Target, the TRAM domain of the ribosomal protein uS12 methylthiotransferase RimO from Bradyrhizobium sp.: KRKVGTRQQIIIDEVGPTVAKGRSKADAPEIDGAVYLSSRRPLRAGEIVTAKIERADEYDLHGTVAG

Starting binder, a nanobody (VHH): EVQLVESGGGLVQAGDSLRLSCTASGRLSDIFAIAWFRQAPGKEREFVSVIKLLGGRTDYADSVRGRFSISADSAKNTVYLQMNSLKPEDTAVYYCAVNYNHMPYSVRDESEYDHWGQGTQVTVSS

This is the structural model for those sequences.
């Protein structure tokens, strides 16, 4: 919602075939909500990436990995 | 192509439980979410529950929260809807549907779902 359109540092938790799931580095650990990211390059769990947040659903953010 | 087959429906009494299954075959690796919707006679199809396959986050319609539980078994390519404390108003055809959209506006909106099963009837008598 208010984070849409921003760039955020995202810690990658889990990598699927077409998207990865992570959490914002800036948020407190107990804050709900995941960040789902698409990427042109392979990602690894534990990696920190910069992502552009493009959309929000009811609970989670969606975006793309920058660079 | 993905194919979805629902099973587990039937006729039960109020207060009973049922477990519905949605088994997917075909292209499975890029499914983002699987949801259950239901349609009672003469009513619009409505959201029941969803699970996001990566990470396992779930959501429920308010009318079923606390009574229904969605889960996934990736080894069997199957999503389950455990329905407890069934009520006559739960009577409907239950559909499973898949979302391939990585950036949904709403996981509760049926327009976000690309492929649908044929449905399974659940009838709850009072």

The site spans several target strands, which carry Lys21, Tyr36, Arg55 and His62, and two loop segments, Gly16 to Val19 and the acidic Asp57 to Asp60. The nanobody meets it with all three CDR loops. Residues are numbered sequentially along each chain, not by an antibody scheme.

All structures here are predicted, and every effect on binding is computed from them, not measured. Each variant is built on and compared with the reference, the best design so far.

## Variant 1

With p.Asp59Tyr/p.Pro104Thr, predicted binding is greatly improved. In CDR2, binder Asp59 packs against and hydrogen-bonds to target Tyr59. Its tyrosine replacement keeps the packing and also contacts target Asp60, forming a hydrogen bond. In CDR3, Thr104 only grazes target His62, against which the proline rested. Removing a negative charge beside an acidic loop may help, but neither substitution is isolated. Both enter the reference.

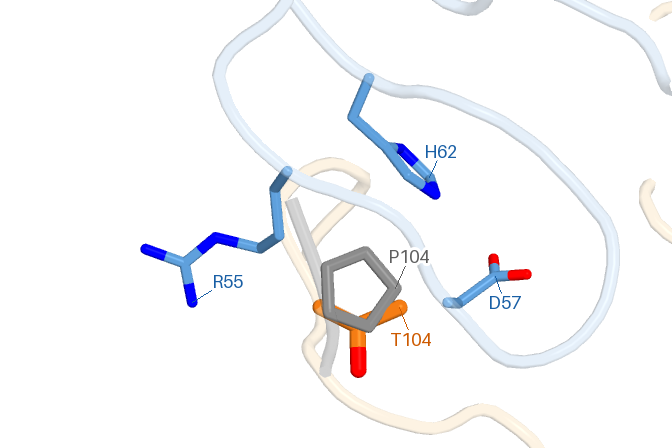
Binder p.Pro104Thr near target Arg55, Asp57 and His62, with the old side chain gray, the new one orange and target residues blue. Dashes in these pictures mark polar contacts in a single prediction; only those that persist from model to model count as bonds in the text.

## Variant 2

The CDR1 pair p.Asp30Leu/p.Phe32Tyr is predicted to diminish binding. Binder Leu30, like the aspartate, makes only glancing contact with target Thr18, and Tyr32 lies against target Tyr36 and His62 as the phenylalanine does. These similar contacts do not explain the loss. The reference stays.

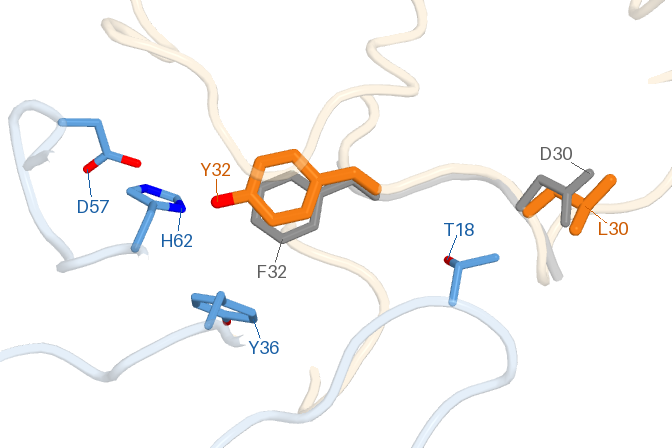
Binder p.Asp30Leu/p.Phe32Tyr with target Thr18, Tyr36, Asp57 and His62.

## Variant 3

Computed binding goes up with p.Arg57Glu in CDR2. Binder Arg57 forms a salt bridge with target Asp60 but also lies against target Lys21, a like charge. Glu57 gives up that bridge for one with Lys21, and the backbone of binder Gly55 gains a hydrogen bond to the same lysine. Relief of charge repulsion is a plausible cause. This variant becomes the reference.

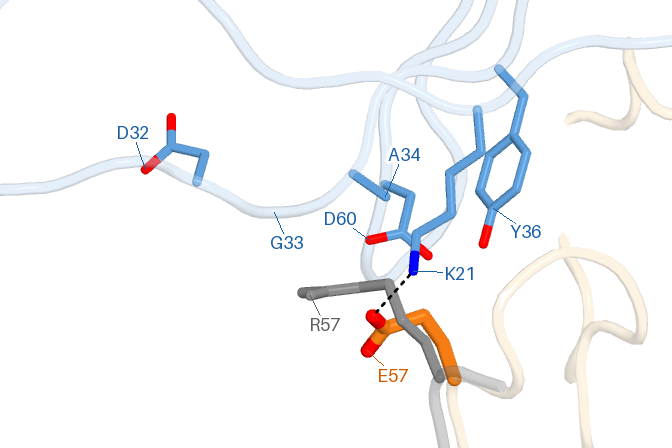
Binder p.Arg57Glu with target Lys21, Ala34, Tyr36 and Asp60.

## Variant 4

Predicted binding is essentially unchanged by p.His102Phe/p.Arg108Thr in CDR3. Binder Phe102 keeps the histidine's packing on target Val19 and its backbone hydrogen bond to target His62, and adds contact with Ser38. Binder Thr108 still touches target Glu58 and Tyr59 and hydrogen-bonds to Glu58, though the arginine's bond to Tyr59 is lost. Neither substitution is carried forward.

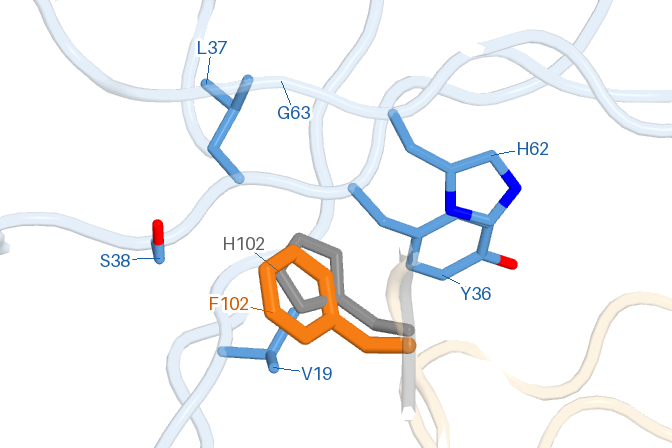
Binder p.His102Phe with target Val19, Tyr36, Ser38 and His62.

## Variant 5

The pair p.Gly55Glu/p.Thr104Asn is predicted to destabilize the complex severely. No reliable binding pose emerges, so the new contacts are unknown. In the reference, binder Gly55 bonds to target Lys21 through its backbone, while Thr104 hardly engages the target. A side chain at 55 could strain a CDR2 conformation that suits glycine, but Asn104 may also contribute. The reference is kept.

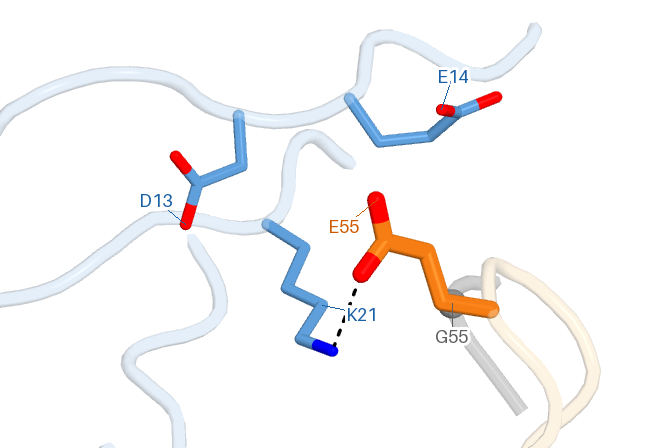
Binder p.Gly55Glu near target Asp13, Glu14 and Lys21.

## Variant 6

With p.Gly55Trp/p.Ser106Asn, computed binding falls sharply, and the binder cannot be placed with confidence. Tryptophan adds a bulky ring where binder Gly55 meets target Lys21. Asparagine replaces the small CDR3 serine that hydrogen-bonds to target Glu58. Either could disturb the fit, and both are dropped.

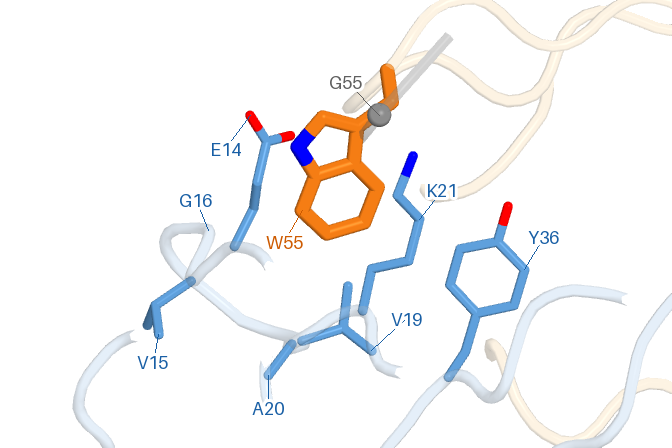
Binder p.Gly55Trp near target Glu14, Val19, Lys21 and Tyr36.

## Variant 7

The substitution p.Met103Ser leaves predicted binding about level. Binder Met103 in CDR3 packs against target Glu54, Arg55, His62 and Gly63. Serine retains only the contact with Arg55, including the backbone hydrogen bond. This suggests that the methionine's extra packing adds little net benefit. With no gain from serine, the reference keeps Met103.

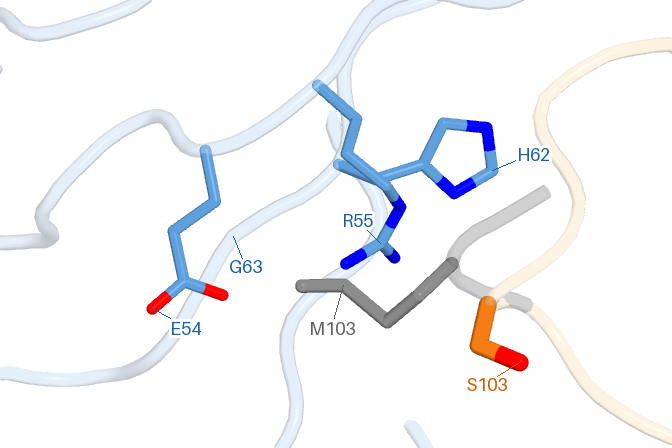
Binder p.Met103Ser with target Glu54, Arg55, His62 and Gly63.

## Variant 8

Predicted binding is reduced by p.His102Met. Binder Met102 preserves the contact with target Val19 and the backbone bond to His62, and also reaches target Tyr36, Leu37 and Ser38. Elsewhere, binder Arg108 stops packing on target Tyr59. The wider contact does not pay off, perhaps because a compact ring suits this spot better than a flexible chain. His102 stays.

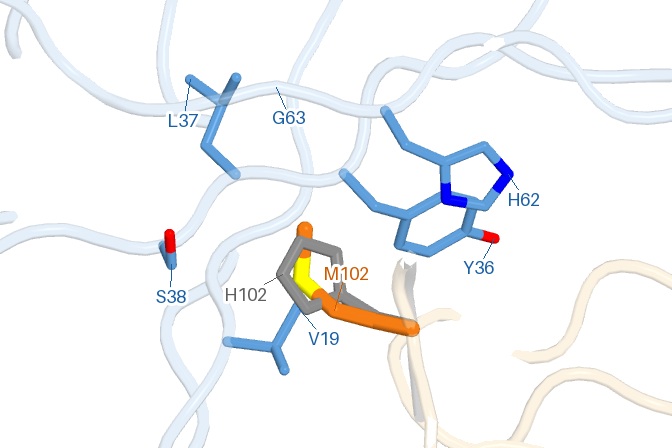
Binder p.His102Met with target Val19, Tyr36, Leu37, Ser38 and His62.

## Variant 9

Together, p.Phe32Leu/p.Leu54Ile are predicted to diminish binding greatly. The model yields no trustworthy pose. In the reference, binder Phe32 rests on target Tyr36 and His62, and binder Leu54 covers target Glu14, Gly16 and Val19 to Lys21. Both replacements remain hydrophobic, so shape may be the issue: one removes a flat ring, and the other moves a branch next to the backbone. Their effects cannot be separated, and neither is kept.

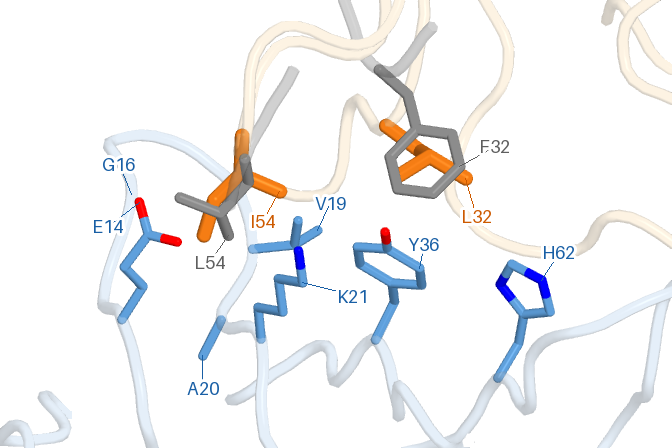
Binder p.Phe32Leu/p.Leu54Ile near target Glu14, Val19, Lys21, Tyr36 and His62.

## Variant 10

On its own, p.Phe32Tyr sends computed binding far down. Binder Tyr32 keeps the packing on target Tyr36 and His62 and adds hydrogen bonds to target Asp57 and His62, while binder Gly55 loses its bond to target Lys21. The new bonds may not repay the cost of fitting a hydroxyl into the interface. This is consistent with variant 2, although that used an earlier reference. Phe32 stays.

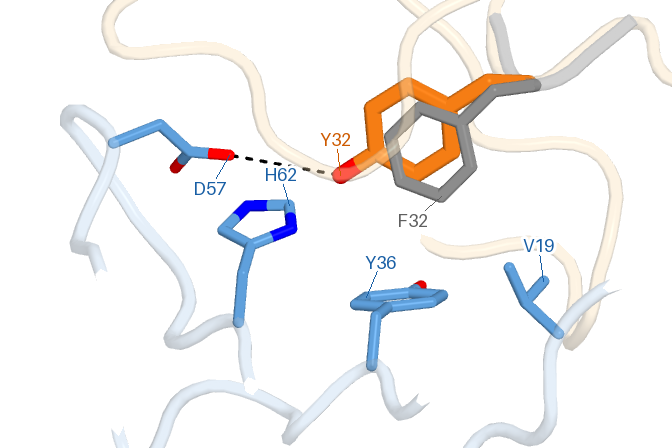
Binder p.Phe32Tyr with target Val19, Tyr36, Asp57 and His62.

## Variant 11

For p.Gly55Tyr/p.His102Tyr, predicted binding is strongly reduced. Binder Tyr55 trades the glycine's backbone bond to target Lys21 for packing on Glu14, Ala20, Lys21 and Tyr36 and bonds to the target backbone at Gly16 and Val19. Binder Tyr102 keeps the histidine's contacts and adds a bond to the backbone of target Tyr36, among other contacts.

Meanwhile, binder Phe32 loses target Tyr36, and binder Leu54 loses target Glu14 and Gly16. The new rings appear to displace established packing. The reference stands.

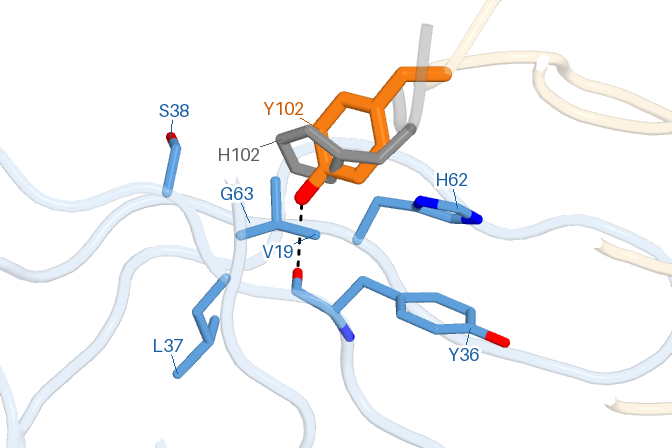
Binder p.His102Tyr with target Val19, Tyr36, Ser38 and His62.

## Variant 12

A large drop in computed binding follows p.Met103Tyr/p.Val107His. Binder Tyr103 hydrogen-bonds to target Ser38, Glu54 and Thr64 but lacks the methionine's backbone bond to Arg55, and binder Tyr105 loses its own bond to that arginine. Binder His107 keeps the backbone bond to target Glu58 but not the valine's packing on target Tyr59. The larger side chains may shift CDR3 out of position. Neither is adopted.

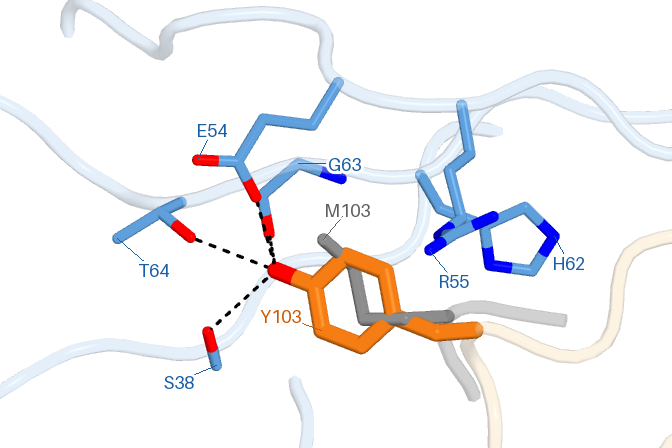
Binder p.Met103Tyr with target Ser38, Glu54, Arg55, His62 and Thr64.

## Variant 13

The CDR2 substitution p.Lys52Arg is predicted to destabilize the complex greatly. No dependable pose remains. Binder Lys52 lies against target Tyr36 and forms salt bridges with both target Asp57 and Asp60. Arginine preserves the charge, so its longer reach and broad guanidinium group probably fit poorly between these partners. Lys52 is retained.

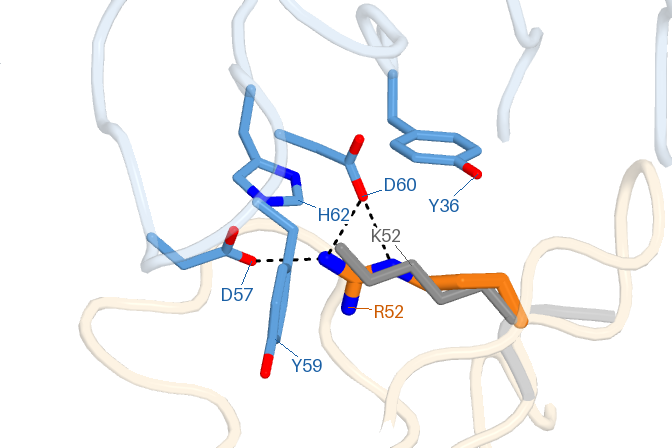
Binder p.Lys52Arg near target Tyr36, Asp57, Tyr59 and Asp60.

## Variant 14

In CDR3, p.Tyr100Phe/p.Thr104Pro is predicted to boost binding. Binder residue 100 has no persistent target contact in either form. Pro104, the starting residue, restores the packing on target His62 that threonine mostly lacks. Binder Asp30 and His102 gain contacts with target Thr18, and Val107 with target Asp57, while Met103 loses target Glu54.

Proline may steady the loop, but an indirect effect of Phe100 is also possible. The result hints that binder Tyr59 drove the gain in variant 1. This variant is the new reference.

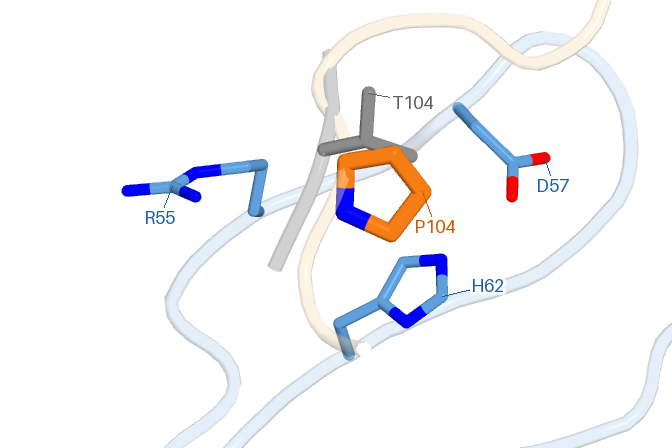
Binder p.Thr104Pro with target Arg55, Asp57 and His62.

## Variant 15

Computed binding goes down steeply with p.Glu57Ile/p.Ser106Asn, and the binder's placement becomes uncertain. Isoleucine cannot form the salt bridge from binder position 57 to target Lys21, and asparagine again replaces the serine bonded to target Glu58. Asn106 is shared with variant 6, which casts suspicion on it without isolating it. The reference is unchanged.

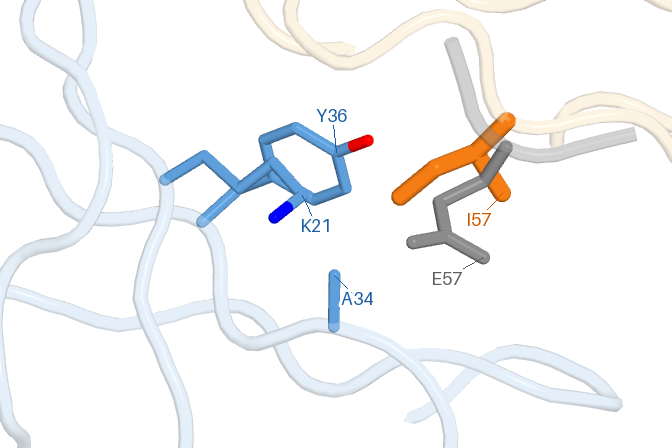
Binder p.Glu57Ile near target Lys21, Ala34 and Tyr36.

## Variant 16

With p.Val107Pro, predicted binding is reduced. Binder Pro107 packs on target Asp57 and Tyr59 like the valine, but the backbone hydrogen bond to target Glu58 disappears, as expected for a residue without an amide hydrogen. Binder Met103 also loses its backbone bond to target Arg55. Losing these bonds likely loosens the grip of CDR3. Val107 stays.

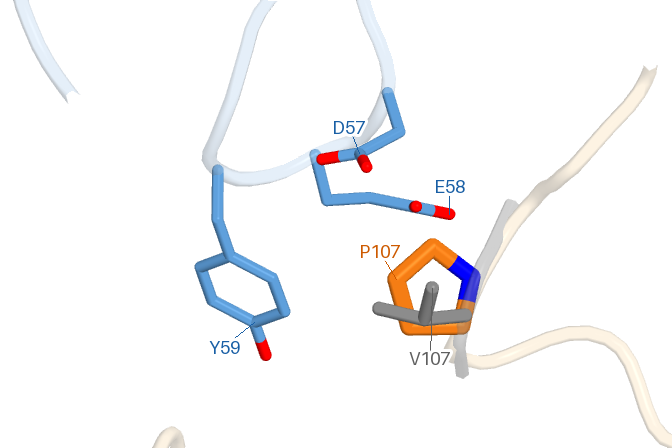
Binder p.Val107Pro with target Asp57, Glu58 and Tyr59.

## Variant 17

The combination p.Gly55Leu/p.Tyr105Leu is predicted to diminish binding heavily. The complex has no well-defined pose. Leucine at binder position 105 lacks the ring and hydroxyl of the tyrosine, which packs against and hydrogen-bonds to target Arg55. Leucine at binder position 55 adds bulk near target Lys21. Either could be responsible, and neither is carried forward.

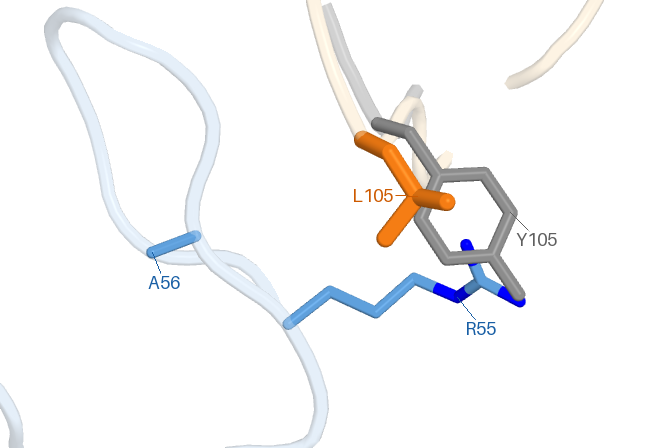
Binder p.Tyr105Leu near target Arg55 and Ala56.

## Variant 18

Predicted binding holds roughly steady with p.Glu57Pro. Binder Pro57 still touches target Lys21, but the salt bridge and the bond from binder Gly55 are gone. Binder Leu54 gains a backbone bond to target Tyr36, and Asp30 gains contact with target Pro17. The bridge thus seems replaceable, and the gain in variant 3 may owe more to removing arginine. The reference keeps Glu57.

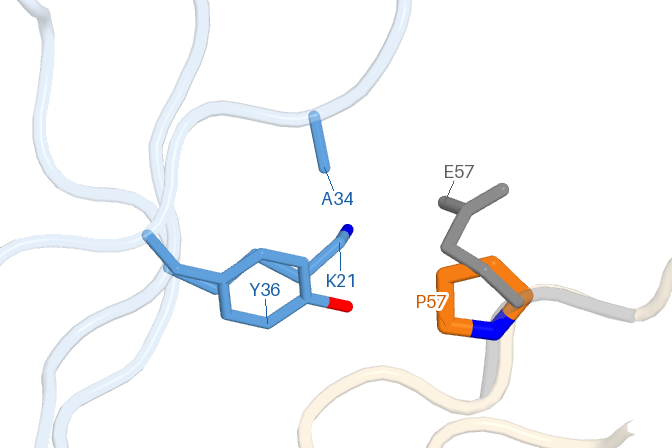
Binder p.Glu57Pro with target Lys21, Ala34 and Tyr36.

## Final design

The best design is variant 14: EVQLVESGGGLVQAGDSLRLSCTASGRLSDIFAIAWFRQAPGKEREFVSVIKLLGGETYYADSVRGRFSISADSAKNTVYLQMNSLKPEDTAVYYCAVNFNHMPYSVRDESEYDHWGQGTQVTVSS

It differs from the start by p.Arg57Glu/p.Asp59Tyr/p.Tyr100Phe, with position 104 back at proline. Its predicted binding is far better than that of the starting nanobody, and its interface is modelled with confidence.

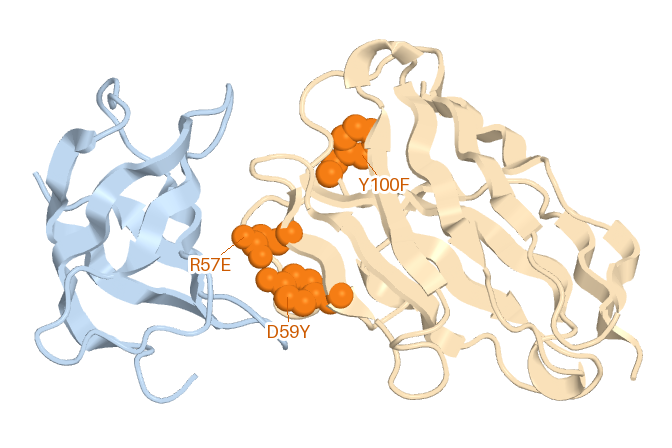
The whole final complex, with the target pale blue, the binder pale orange and the side chains that differ from the start as orange spheres.

## What the predictions favor

The clearest preferences are for binder Lys52 between target Asp57 and Asp60, and for binder Phe32 against target Tyr36 and His62. Even arginine and tyrosine, their close relatives, sharply lower predicted binding. Facing target Lys21, binder position 57 does better with glutamate than with arginine, and proline serves about as well as glutamate.

Binder Tyr59 against target Tyr59 and Asp60, and Pro104 against target His62, belong to the favored design, as does Phe100, though each arrived in a pair. Binder Leu54, Gly55, Tyr105 and Ser106 are best left alone: every variant that replaces one fares far worse, always with a second substitution present.

The predictions also favor keeping the CDR3 backbone bonds, from binder 102 to target His62, 103 to Arg55 and 107 to Glu58. Binder position 103 accepts methionine or serine. Position 102 suits histidine and tolerates phenylalanine when paired with Thr108. The things to avoid are methionine at 102, proline at 107, and bulky or polar additions that gain contacts while disturbing those already in place.